# Side chains at the interface of a UreE minibinder

The target was urease accessory protein UreE from Cyanophyceae.

Target sequence: MDIVLTEKIDSHSLPNLSPEKIDLIIPLTADDRTRSRQRLELDNKHIVFLQLPRGTVLQNGDVLRSTTGQHLAQITAKPEPVLTVTTPDPFKLLQAAYHLGNRHVPLEITPTYLRLAFDPVLAHLLAHLGVAAQQEMLPFQPEAGAYGDHPNSHGSAHHAHG

Starting binder sequence: MREREREERERERRLRARVKEESEKMKGSKDLYGEYKRIAALIMAHGSNKLFREFREEYLAEYRRRQ

Structure prediction before any mutation:
């Protein structure tokens, strides 16, 4: 009954894939999406093993194929505790991104908000910077490439002491 | 503990009811595939494989009926 997922389908092949062939959903937090090899128990009691090449970072929407080819699984960004940072002052948002980046905090960056994994130390920092930080349970999709050299399997909280 | 389980069961019931309603709309739609994608995304956002697989089988049955 175990399903072993070993291949990420190339992104240029995804448009040719009939979506109904996807038969499994794998909800993963941002940190778990950096773990290319892990054992998961799905809500339908299937046991799934990820056995992707070391260093593979999964993104929301990625599709994985099983070793046997019998299963296609789609990765989704699992809602998790986050801080969403907003401010009416765009300059303060840029400043917050700079300070968080200096601390190697993985960030989801948009023109209207920043998002990061929940960390009470970072919440205090953000309050001191004068920006509103709201704790929410939401999907978290940090900026790729900016932090791709050192994915943190234990979360961004350990980086807060910068 | 019982409160958290009750809330989760209620969320699951609401999701199932919504998916059943959307599935009936899908069966009446000219764009079967577009409706499948939309409803599948709704289920995936909640991470329920059990409901997703049930819905997927319903879609495949409807696809075959239209052939």

All structures and outcomes here were computed, not measured.

## The start of helix 3 and the loop before it

Against the starting design, which served as the first reference, leucine in place of binder Asn49 was predicted to be far worse. Asn49 had rested against target Ile25 and hydrogen-bonded to its backbone and to target Asp43. Leucine is similar in size, but its side chain cannot form hydrogen bonds, which may be why the variant could not be placed reliably on UreE.

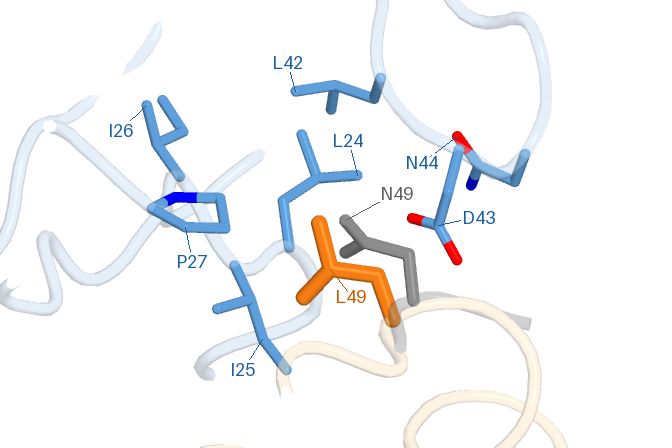
Leucine (orange) in place of binder Asn49 (gray), overlaid on the reference pose, with target residues including Ile25 and Asp43 in blue. Each close-up shows one of several predicted models, with close polar atoms joined by dashes; the text counts only contacts that most of the models share.

Lysine in place of Ser48 rendered the binder more potent in the prediction. Both residues only grazed target Ile25 and Asp43 from the binder's loop, so no new contact explained the gain, though a positive charge near the acidic Asp43 may have helped. This variant became the reference.

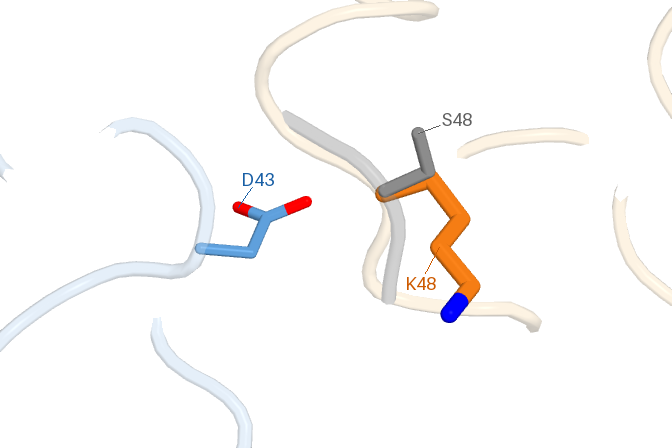
Lysine in place of binder Ser48, with target Asp43.

## Helix 3 along target residues 20 to 25

The computed verdict on tyrosine in place of binder Arg56 was greatly reduced binding. Arginine had donated a hydrogen bond to the backbone of target Glu20 and lain against target Asp23. A rigid, neutral ring probably suited this acidic stretch less well than a flexible cation, and no convincing complex emerged.

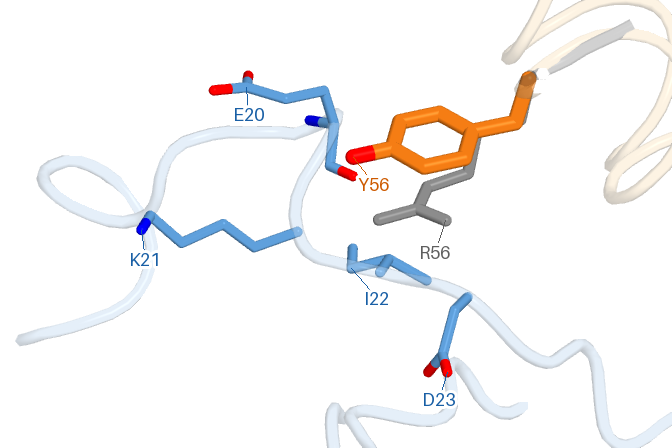
Tyrosine in place of binder Arg56, overlaid on the reference pose beside target Glu20 through Asp23.

Compared with the reference, leucine in place of binder Phe52 came out far worse in the model, leaving the binding mode uncertain. The phenyl ring had covered target Ile22, Asp23 and Ile25. Leucine kept the hydrophobic character but perhaps lacked the breadth to span both isoleucines.

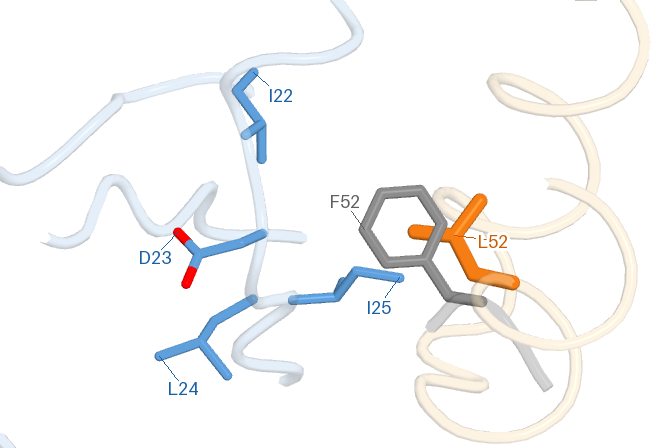
Leucine in place of binder Phe52, with target Ile22 through Ile25.

## The turn facing target Ile25 and Asp43

Proline in place of Asn49 made the binder's predicted binding far weaker, with no dependable fit to the target. Proline has neither a side-chain amide nor a backbone NH, so it presumably could not reproduce the hydrogen bonds to target Ile25 and Asp43.

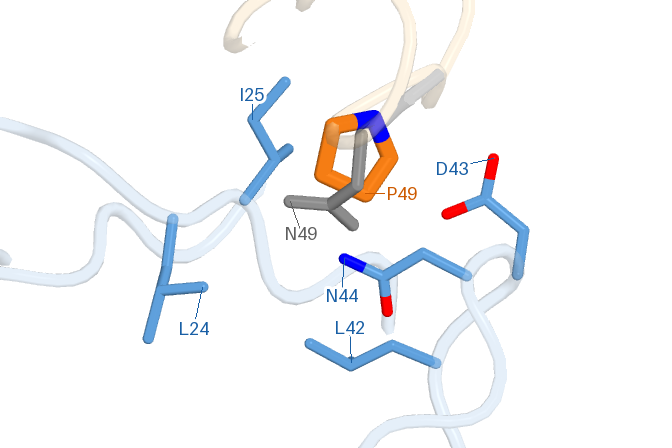
Proline in place of binder Asn49, overlaid on the reference pose near target Ile25 and Asp43.

For lysine in place of binder Asn49, the modelled verdict was sharply reduced binding, and the binder's position was left unresolved. Lysine might seem a natural partner for target Asp43. Its long side chain can only donate hydrogen bonds, however, and the site probably favored a short amide that could both donate and accept.

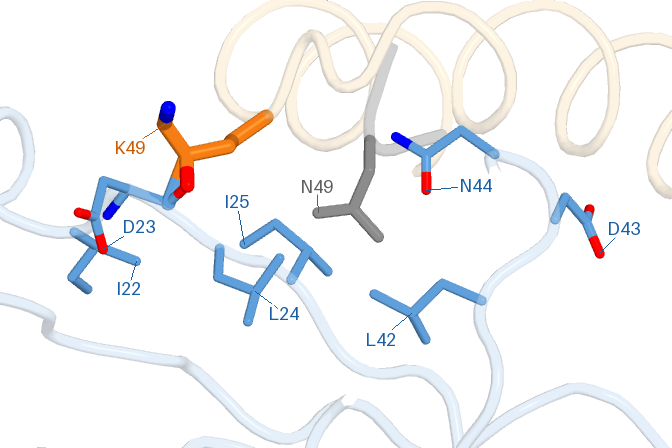
Lysine in place of binder Asn49, with target residues including Ile25, Leu42 and Asp43.

Relative to the reference, tyrosine in place of binder Gly47 was computed to be far worse and yielded no trustworthy complex. This loop glycine had just brushed target Ile25, Pro27 and Asp43. There may have been no room for a ring, or the loop may have needed backbone angles that glycine adopts most easily.

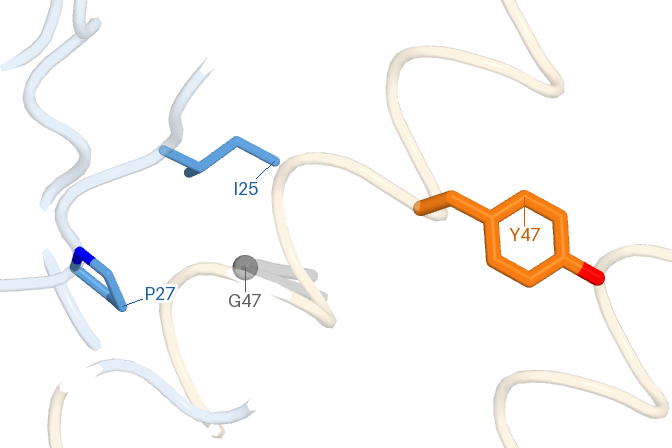
Tyrosine in place of binder Gly47, overlaid on the reference pose beside target Ile25 and Pro27.

Leucine in place of Asn49, this time alongside binder Lys48, left the binder far less potent in the model. Again it found no reliable placement, suggesting that the neighboring lysine could not make up for the amide's bonds to target Ile25 and Asp43.

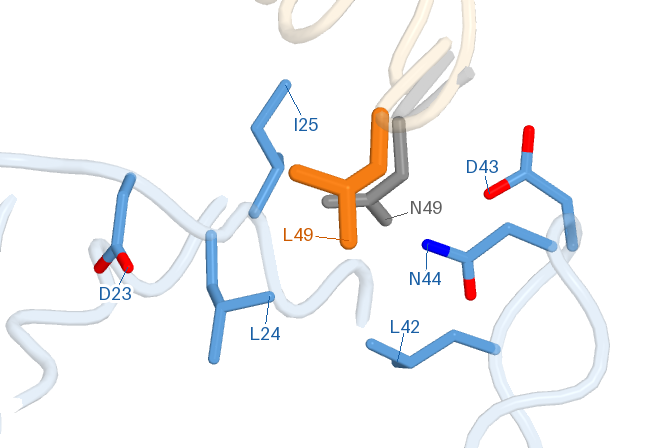
Leucine in place of binder Asn49, overlaid on the reference pose among target Asp23, Ile25 and Asp43.

## Around target Pro19 and Glu20

The predicted verdict on phenylalanine in place of binder Tyr36 was reduced binding. From helix 2, the tyrosine had leaned against target Pro19 and Glu20, and removing just its hydroxyl left the complex uncertain. That group may have suited the polar surroundings, although no hydrogen bond to the target was seen that would explain the loss.

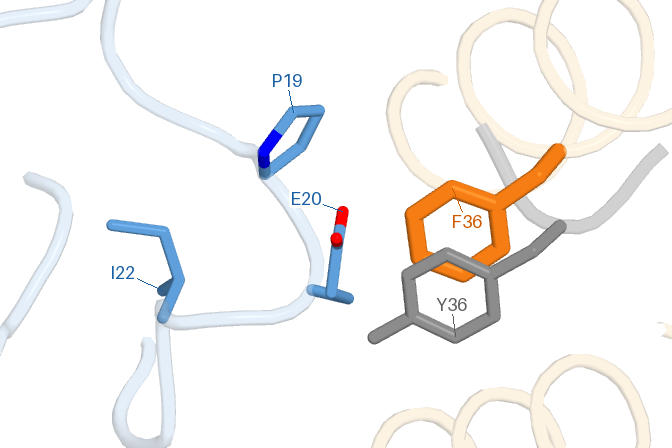
Phenylalanine in place of binder Tyr36, with target Pro19, Glu20 and Ile22.

Against the reference, lysine in place of binder Tyr63 was predicted to be far better. The tyrosine, near the end of helix 3, had made no lasting contact with UreE, whereas lysine formed a salt bridge with target Glu20. Binder Tyr36, Tyr59 and Leu60 already flanked that glutamate, and pairing its charge probably accounted for the gain. The variant, carrying Lys48 and Lys63, became the reference.

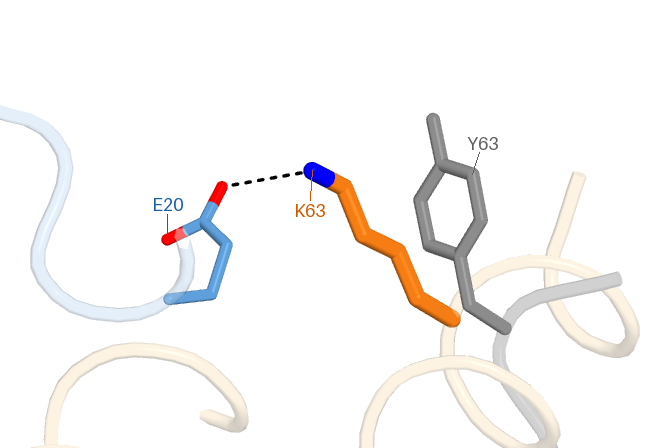
Lysine in place of binder Tyr63, with target Glu20.

## Beside the target's Asp43 loop

Histidine in place of Lys50 rendered the binder neither more nor less potent in the prediction. Either residue, early in helix 3, only skimmed target Asp43 and Asn44, so the side chain seemed to contribute little. The reference kept Lys50.

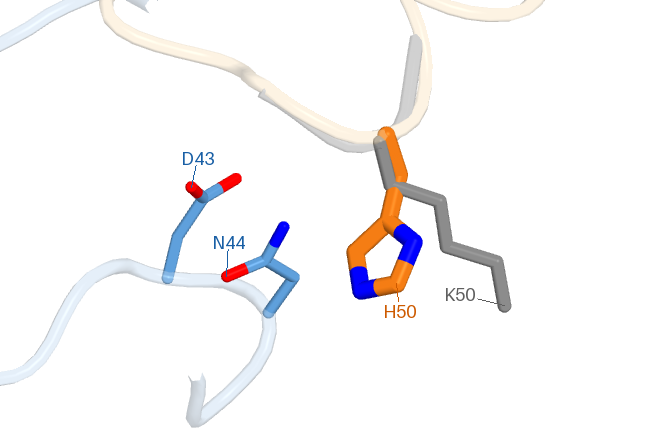
Histidine in place of binder Lys50, with target Asp43 and Asn44.

The computed verdict on lysine in place of binder Asn49, now with Lys63 present, was greatly reduced binding. Lys49 lay along target Ile25, Pro27, Leu42 and Asp43 and hydrogen-bonded to the backbone of target Glu41, but the bonds to Ile25 and Asp43 were gone. Elsewhere, binder Tyr33, Phe52 and Arg56 gained contact with target Glu20, Leu24 and Ile22, respectively, while binder Met44 lost touch with Ile22. The added contacts apparently could not replace asparagine's particular hydrogen bonds.

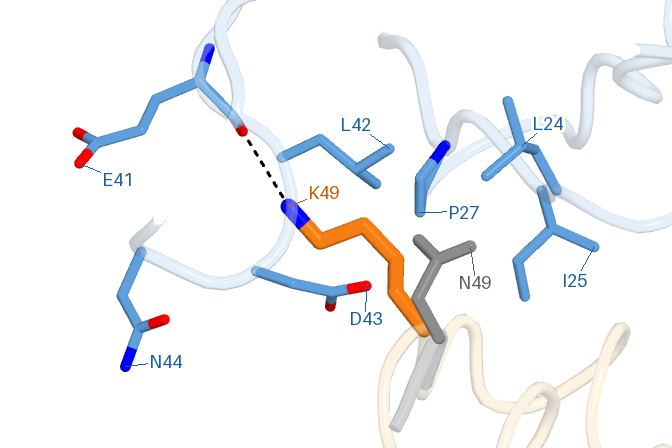
Lysine in place of binder Asn49, with target residues including Ile25, Pro27, Glu41 and Asp43.

Next to the reference, glutamine in place of binder Lys48 was modelled as worse. Glutamine still grazed target Ile25 but no longer reached target Asp43, and binder Asn49 lost its backbone hydrogen bond to that aspartate. In exchange, binder Phe52 met target Leu24 and binder Tyr59 hydrogen-bonded to target Glu20. With both neutral residues, serine and glutamine, trailing lysine, a positive charge seemed useful here.

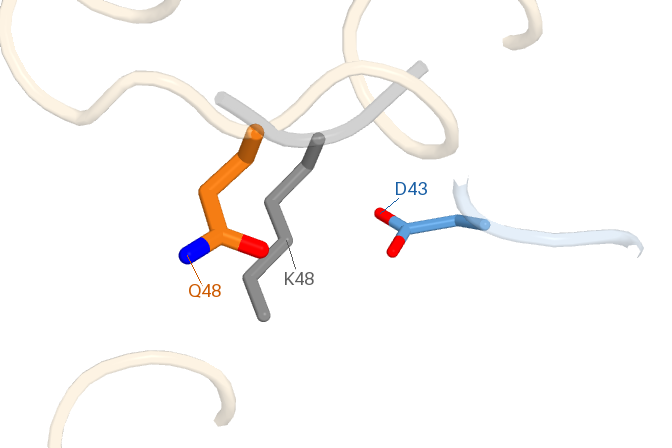
Glutamine in place of binder Lys48, with target Asp43.

## The surface at target Ile22 and Ile25

Isoleucine in place of Phe52 made the binder far less potent by prediction, with no well-defined complex. As with leucine, a smaller aliphatic group probably could not stand in for a flat ring across target Ile22, Asp23 and Ile25.

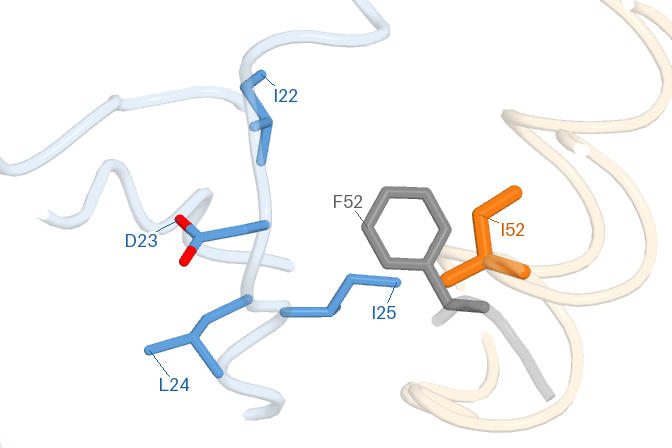
Isoleucine in place of binder Phe52, with target Ile22 through Ile25.

For glutamate in place of binder Ile43, the predicted verdict was much weaker binding, and no credible arrangement was found. This helix 2 residue had made only glancing contact with target Ile25, which hardly explained so large a loss. A charge may have been costly beside that nonpolar side chain, or may have disturbed the binder's own fold.

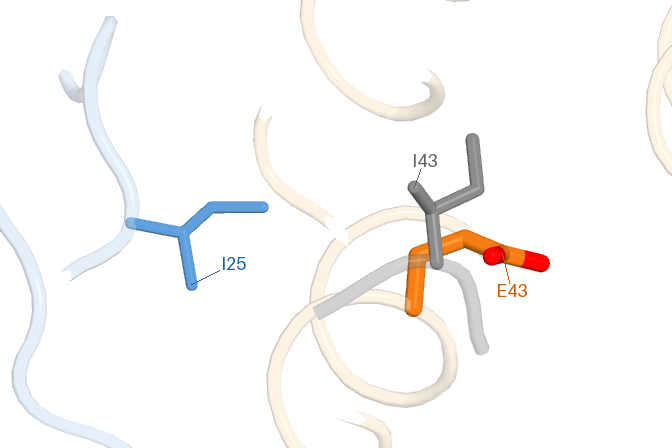
Glutamate in place of binder Ile43, overlaid on the reference pose beside target Ile25.

Compared with the reference, valine in place of binder Phe52 was computed to be far worse and could not be docked with confidence. Smaller still than leucine or isoleucine, it likely left much of the target's Ile22 to Ile25 surface uncovered.

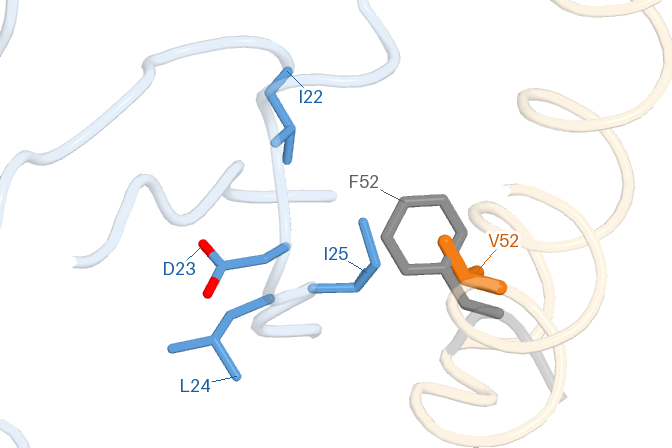
Valine in place of binder Phe52, with target Ile22 through Ile25.

## Helix 2 at target Pro19

Arginine in place of Tyr33 rendered the binder more potent in the model. Both side chains sat against target Pro19, so the contacts did not explain the difference. Arginine's long stem may have preserved the fit while its charge complemented nearby target Glu20. The edit was kept.

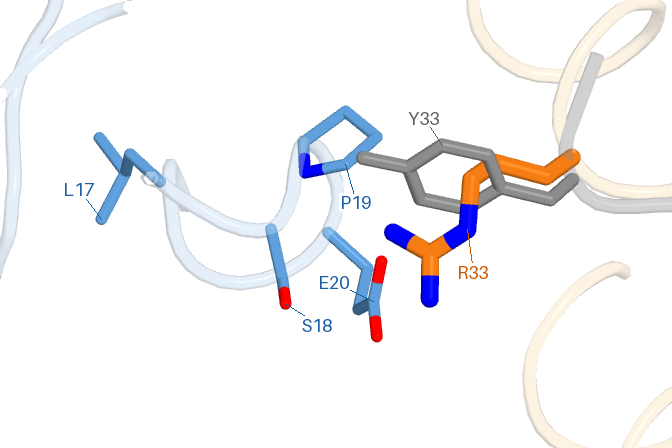
Arginine in place of binder Tyr33, with target Leu17 through Glu20.

## The whole interface

The best design combined Arg33, Lys48 and Lys63. It was predicted to be far better than the start, and its interface was modelled with confidence.

Final binder sequence: MREREREERERERRLRARVKEESEKMKGSKDLRGEYKRIAALIMAHGKNKLFREFREEYLAEKRRRQ

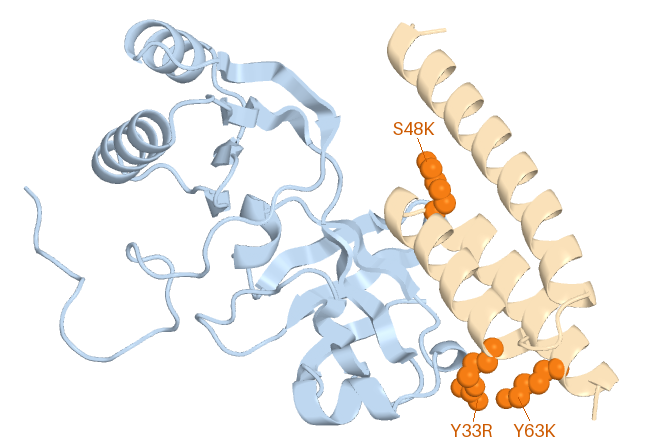
The final complex, with UreE in pale blue, the binder in pale orange and its Arg33, Lys48 and Lys63 side chains as orange spheres.

The predictions favored a binder anchored by helix 3. That meant asparagine at 49 to hydrogen-bond with target Ile25 and Asp43, a phenyl ring at 52 across target Ile22 and Ile25, arginine at 56 to reach the backbone of target Glu20, and lysine at 63 to pair with its charge. Around these, they preferred positive side chains at binder positions 33 and 48 and tyrosine at 36, while position 50 accepted lysine or histidine. Binder Lys37, Met44, Tyr59 and Leu60 also lined the interface but were never varied.

The same predictions argued against leucine, proline or lysine at binder position 49, smaller aliphatic residues at 52 and tyrosine at 56. They also disfavored a bulky ring at 47 and a negative charge at 43, even though the original residues there scarcely met the target.